The target is a PilZ domain-containing protein from Gammaproteobacteria.

Target sequence: MGDAKVSIRHPDEFPIELNMQDSKPNPLTPAIFQLICHSSQPYSYGDAIAIKIPSVANHLEVRGTIQSCEGQNGCYELEIGFNSEDSLMRIRMLEQLCYIQRYRRHILSTEGRDLTDQDAALEWIGKYAHLFPA

Starting minibinder: NKKVFNGIEGLTTKQFEILTGNRPLKGFKKSSKKDEKIVKELIKLKAKLIMAVKNNDEKLYKKLFKKIAKLADKL

Predicted structure:
Amino acid sequence: MGDAKVSIRHPDEFPIELNMQDSKPNPLTPAIFQLICHSSQPYSYGDAIAIKIPSVANHLEVRGTIQSCEGQNGCYELEIGFNSEDSLMRIRMLEQLCYIQRYRRHILSTEGRDLTDQDAALEWIGKYAHLFPA
Amino acid sequence: NKKVFNGIEGLTTKQFEILTGNRPLKGFKKSSKKDEKIVKELIKLKAKLIMAVKNNDEKLYKKLFKKIAKLADKL
């Protein structure tokens, strides 16, 4: 009847910017996908946020909603949900971009191959994307 | 039946799985050389789609989204 819940853990080496939005979010449908990330600031269930990962895509902003915040003393783990399939698709692709950049850096460091972003994407998708939560 | 996604008619389950991940690309039953060619082309298109997202290229993103969805139906 429904799809299994899917979670992606954001790789910490790519700083994630979270900005509170003043608008009230629409009620979430049951989340199919959650982004898990760390934050130095606490958030509350239902907070509307804008997400940016400037080191990977400096003009892209994706909106989400805080589903949980656990932790203390400036060390929090967040679960973020997404209200539209377009936002879901875009955040999944943005997270794949993070893993592609991690792969690009790894190949440069270990093999000395300076891949373009597109070639790194091709290699990562062909070799490792099946391990990416779906 | 189908829902609209980013201005496109709703996705079939196969289209959705291919667009959101790569599990179907690895796990596809390989019954022909035609299927292998389709999978290789889907990998190329997904890489371009991800780059369109990186570049905030909305026109290319929508074009590639439709292209991937259409090609996925041939598997």

All structures and binding changes described here are computed predictions, not laboratory observations.

## Positions 22 and 54

What happens on changing the binder's asparagine 22 to phenylalanine and lysine 54 to leucine? The pair is predicted to destabilize the complex, so the starting sequence remains the working design. Phe22, in a loop, trades target Ala129 for Ile8, Arg92, Gln96 and Phe132. In helix 2, Leu54 forfeits a salt bridge to target Asp117, a hydrogen bond to Val56's backbone and contact with Leu97. The binder shifts, and those losses may outweigh the loop's gains.

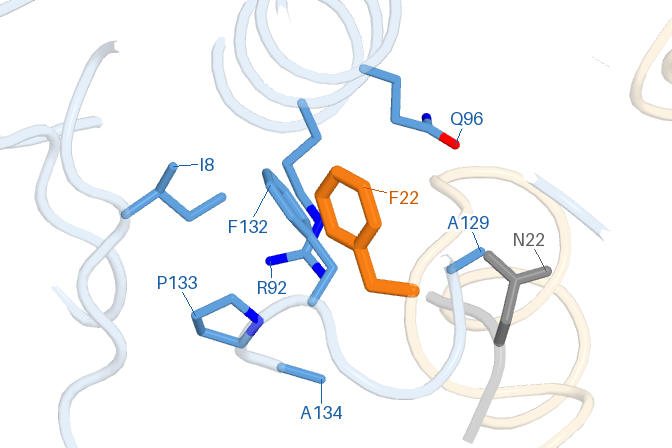
Asparagine 22 (gray) to phenylalanine (orange), with target Ile8, Arg92, Gln96 and Phe132 in blue. These views use one predicted model apiece and draw its polar contacts as dashes; only those that persist from model to model count as bonds in the text.

## Positions 11 and 21

How about leucine 11 to valine with glycine 21 to tryptophan? This candidate is predicted to be neutral, and neither substitution stays. Val11, in strand 2, loses a faint contact with target Met89, while the loop's Trp21 only grazes target Arg92, as glycine does.

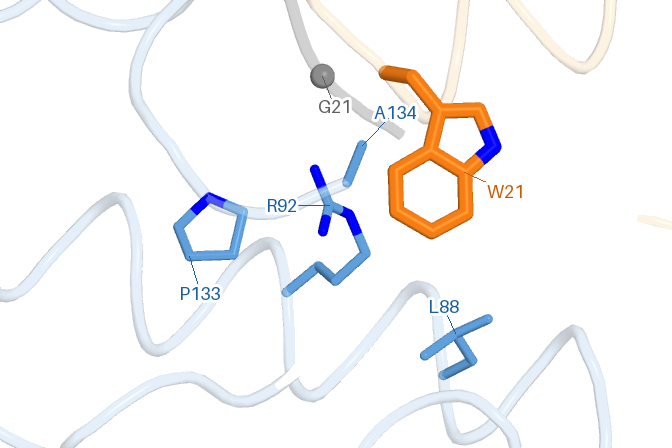
Glycine 21 to tryptophan, near target Leu88 and Arg92.

## Position 22

Does changing asparagine 22 to lysine matter? It is expected neither to help nor to hurt, and asparagine stays. The side chain moves from target Ala129 to Ala134, and binder Gly21 gains a backbone hydrogen bond to target Arg92, without evident benefit.

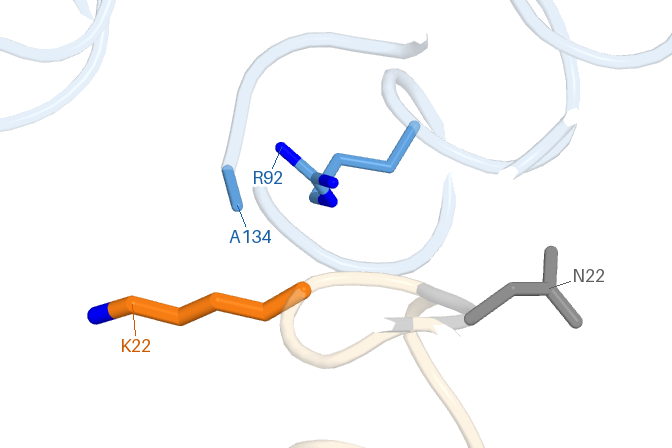
Asparagine 22 to lysine, overlaid in the new pose beside target Arg92 and Ala134.

## Positions 20 and 48

What follows from threonine 20 to valine plus lysine 48 to glutamate? Predicted stability hardly moves, and both are set aside. In helix 1, the similarly shaped valine still meets target Met89 and Arg92, adding a backbone hydrogen bond to Gln96. Binder position 48 merely brushes target Gln118 with either charge.

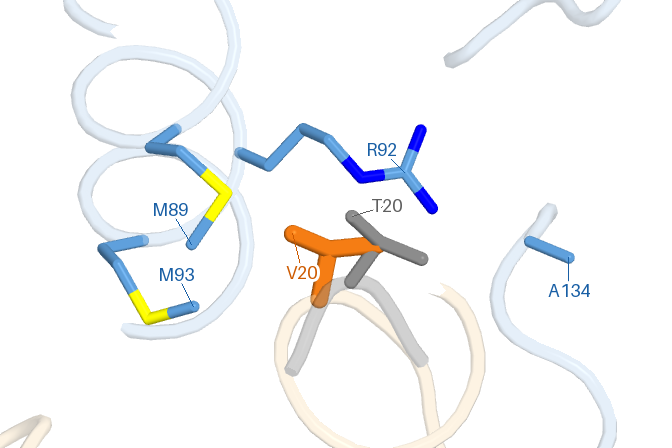
Threonine 20 to valine, beside target Met89, Arg92 and Met93.

## Positions 5 and 58

How does the binder fare with phenylalanine 5 to lysine and glutamate 58 to arginine? The pair is predicted to be harmless, but is not adopted. Strand 1 loses its contact with target Glu85, and helix 3 its salt bridge to target Arg90, suggesting that both interactions are dispensable.

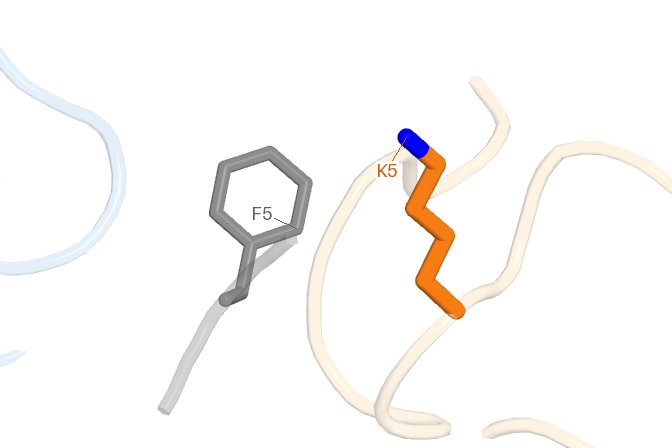
Phenylalanine 5 to lysine, overlaid in the new pose, with no target residue near enough to draw.

## Positions 16 and 54

What about phenylalanine 16 to leucine with lysine 54 to arginine? Together they are expected to hurt, and are dropped. Arg54 preserves lysine's interactions, but Leu16 in helix 1 no longer rests against target Leu88 and Met89. The binder shifts, and its Tyr61 leaves target Met93. Losing the ring's hydrophobic contact is the likelier cause, though neither substitution is tested alone.

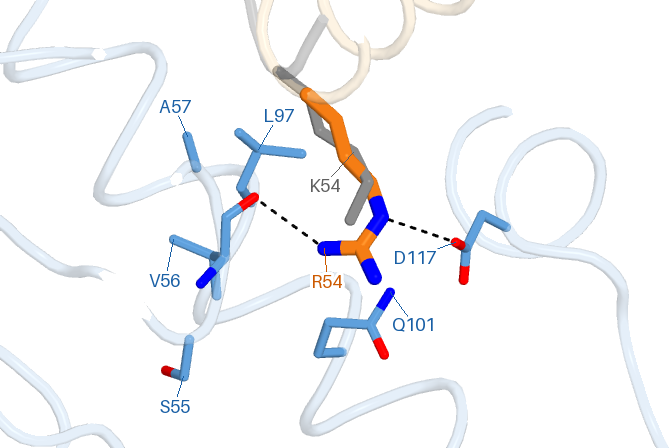
Lysine 54 to arginine, near target Val56, Leu97 and Asp117.

## Position 11

What does leucine 11 to valine do by itself? Binding is predicted to stay about level, and leucine remains. The shorter side chain again gives up its marginal contact with target Met89, which seems to matter little.

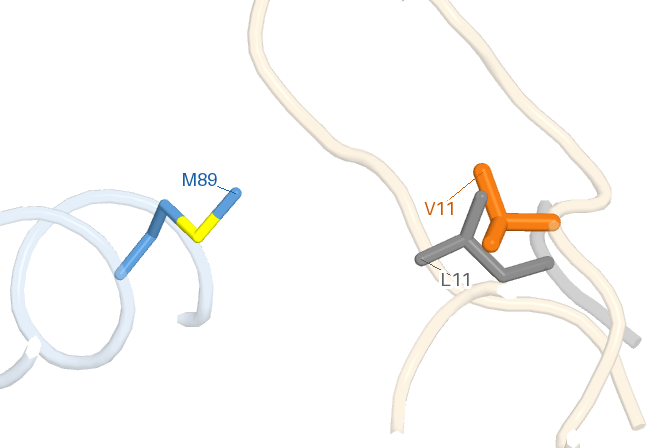
Leucine 11 to valine, near target Met89.

## Position 47

What comes of changing alanine 47 to histidine? It is predicted to be very harmful, and is discarded. Ala47, in helix 2, nestles against target Ala121 and Leu122, whereas the histidine candidate cannot be placed reliably on the target. A ring probably does not fit where the methyl group sits.

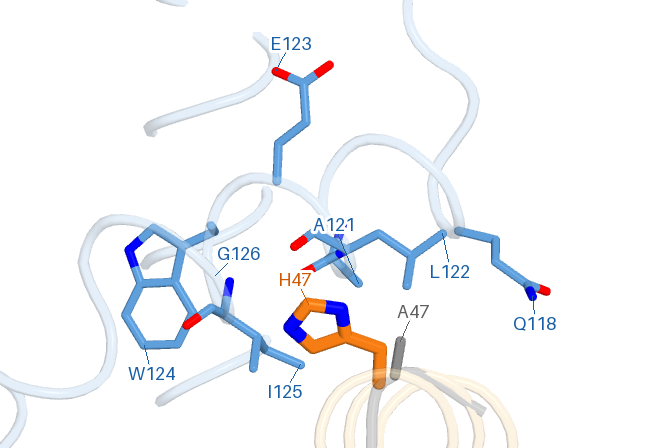
Alanine 47 to histidine, superimposed on the earlier pose beside target Ala121, Leu122 and Ile125.

## Position 23

How does arginine 23 to tryptophan turn out? No real change in stability is expected, so arginine stays. This loop residue exchanges a glancing contact with target Ala134 for backbone-to-backbone hydrogen bonds with Ala129 and His130. The contacts do not explain the lack of gain.

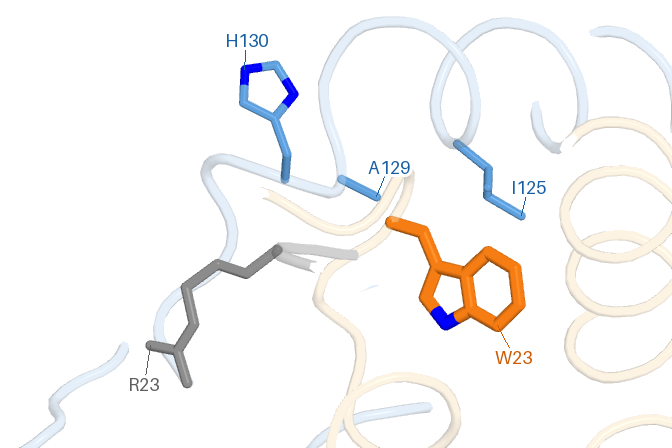
Arginine 23 to tryptophan, overlaid in the new pose near target Ala129 and His130.

## Positions 50 and 51

What is the effect of isoleucine 50 to leucine with methionine 51 to isoleucine? These helix 2 substitutions are predicted to stabilize the complex, and both enter the working design. Position 50 turns from target Gln96, Leu97, Ile100 and Ile125 to Met93. Ile51 keeps target Asp117 and Gln118 and adds Ala121, while binder Asn22 gains a hydrogen bond to target Gln96. Both positions remain hydrophobic, so a better match of shape may be responsible.

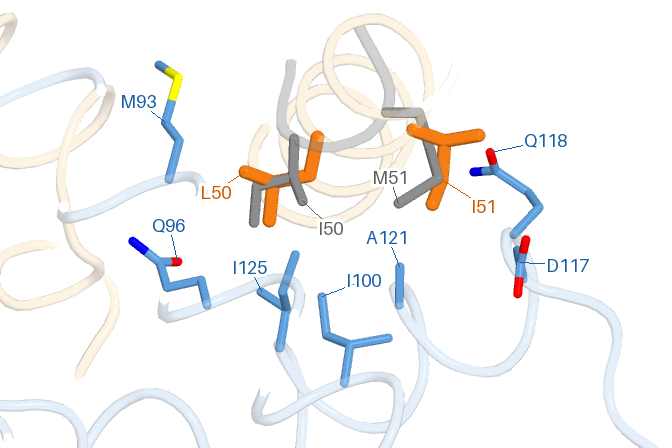
Isoleucine 50 to leucine and methionine 51 to isoleucine, with target Met93, Asp117, Gln118 and Ala121.

## Positions 22 and 26

Where do asparagine 22 to tryptophan and lysine 26 to glutamate lead? They are expected to help, and both are carried forward. Position 22 leaves target Gln96 and Ala129 for Val6, Ile32, Phe33, Leu88 and Arg92, a mostly hydrophobic patch suited to a broad ring. Glu26 keeps lysine's contact with target His130 and adds hydrogen bonds to it. Either loop substitution could supply the benefit.

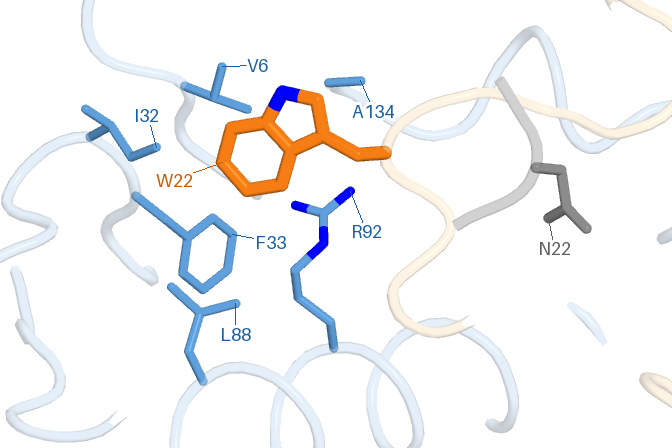
Asparagine 22 to tryptophan, overlaid in the new pose among target Val6, Ile32, Phe33 and Arg92.

## Positions 46 and 47

And lysine 46 to threonine with alanine 47 to lysine? This candidate is predicted to destabilize the complex severely, and is rejected. In the working design, Lys46 hydrogen-bonds to target Gln96 and lies along Ile125; after the substitutions, no trustworthy arrangement emerges. As with histidine, crowding against target Ala121 and Leu122 is plausible, though losing binder Lys46 may contribute.

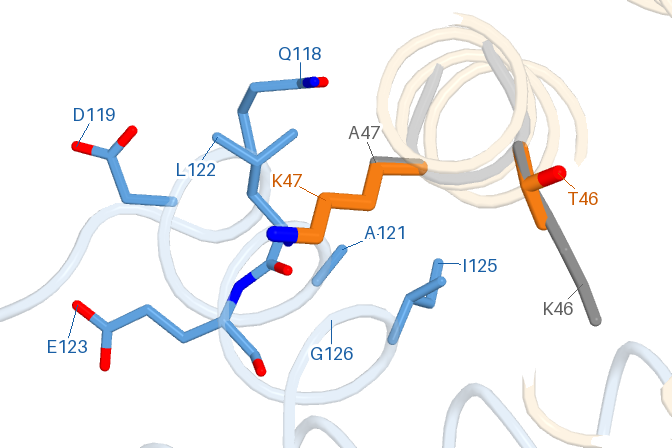
Lysine 46 to threonine and alanine 47 to lysine, superimposed on the earlier pose near target Ala121, Leu122 and Ile125.

## Position 19

What does leucine 19 to phenylalanine bring? It is predicted to be helpful, and joins the working design. From helix 1, leucine reaches target Met89, whereas phenylalanine also covers Met93 and forms a backbone hydrogen bond to Gln96. Aromatic rings pair well with methionine's flexible, sulfur-bearing side chain, which may explain the gain.

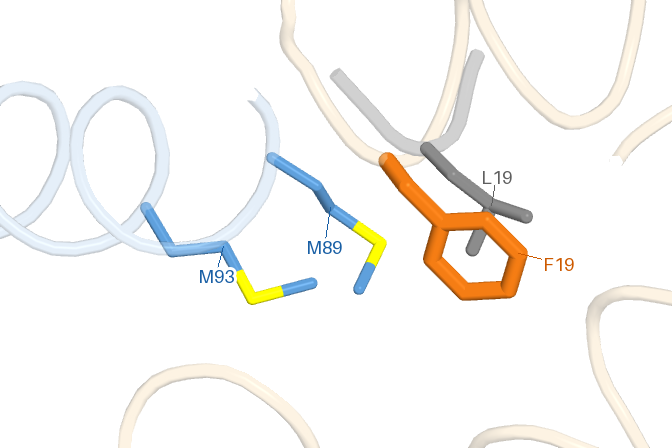
Leucine 19 to phenylalanine, beside target Met89 and Met93.

## Positions 43 and 46

How do isoleucine 43 to tyrosine and lysine 46 to tryptophan fare? They are expected to hurt greatly, and neither is kept. Tyr43 retains target Ile125 and Gly126, and Trp46 retains target Ile125 and the hydrogen bond to Gln96. However, the binder shifts, its Leu11 leaving target Glu85 and its Phe16 leaving target Leu88. Extra bulk on helix 2 may dislodge contacts elsewhere.

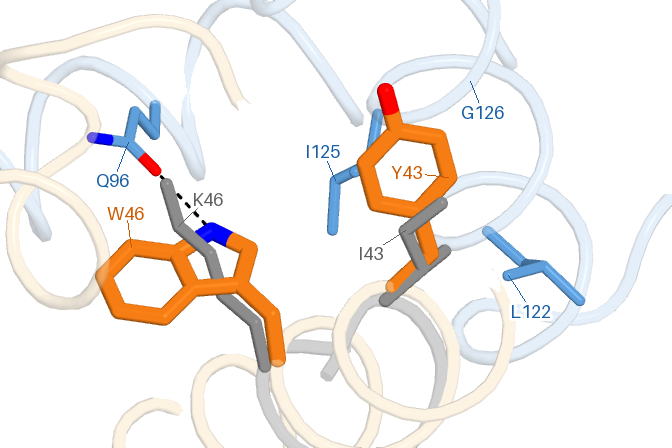
Isoleucine 43 to tyrosine and lysine 46 to tryptophan, with target Gln96, Ile125 and Gly126.

## Positions 19 and 46

What results from phenylalanine 19 to leucine with lysine 46 to glutamine? Strong destabilization is predicted, so the working design stands. Leu19 only skims target Met89 and Met93, Gln46 still touches target Ile125, and both positions lose their hydrogen bonds to target Gln96. Undoing Phe19 probably explains part of the damage, and replacing lysine may add to it.

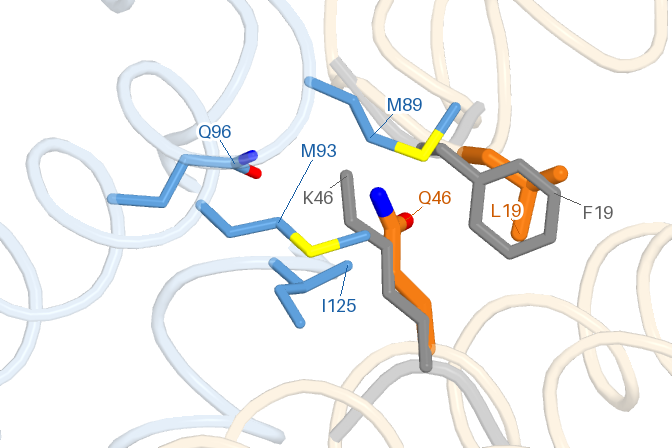
Phenylalanine 19 to leucine and lysine 46 to glutamine, with target Met89, Met93, Gln96 and Ile125.

## Position 53

Does valine 53 to leucine make a difference? It is predicted to be neutral, and valine stays. This helix 2 residue swaps target Leu97 for Leu60 and Met93 and a backbone hydrogen bond to His59, apparently an even trade.

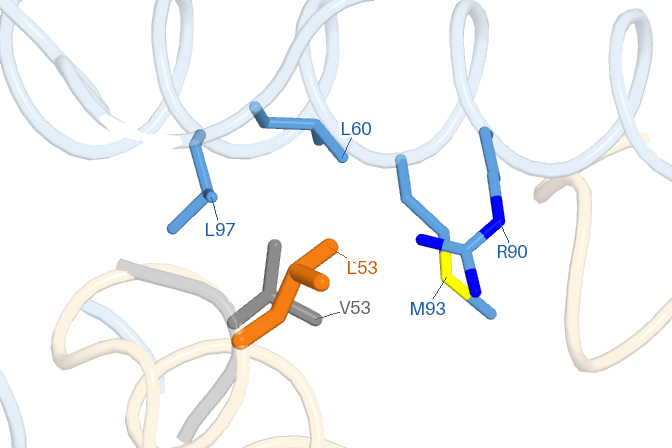
Valine 53 to leucine, near target Leu60, Met93 and Leu97.

## What the predictions favor

The best design carries Phe19, Trp22, Glu26, Leu50 and Ile51, and is predicted to bind far better than the start.

Final sequence: NKKVFNGIEGLTTKQFEIFTGWRPLEGFKKSSKKDEKIVKELIKLKAKLLIAVKNNDEKLYKKLFKKIAKLADKL

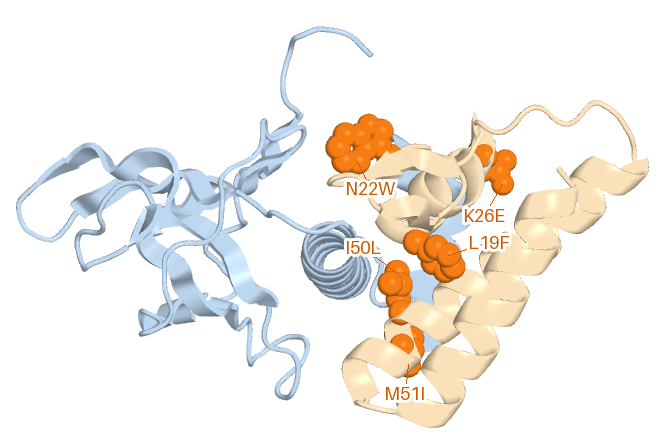
The final complex, with the target pale blue, the binder pale orange and the substituted side chains as orange spheres.

The predictions favor aromatic side chains on helix 1. The clearest case is Phe19 against target Met89 and Met93, and Phe16 beside target Leu88 also seems worth keeping. In the loop, they favor Trp22 against target Val6, Ile32 and Phe33, although its benefit appears only alongside Glu26.

Along helix 2, they favor aliphatic side chains, with Leu50 against target Met93 and Leu97 and Ile51 beside target Asp117, Gln118 and Ala121. They also support keeping Lys46 for target Gln96 and a long, positive residue at 54 for target Val56 and Asp117, though neither position is varied alone. Above all, they argue against crowding this helix: avoid large rings at 43 and 46 together, and keep position 47 as small as alanine where it faces target Ala121 and Leu122.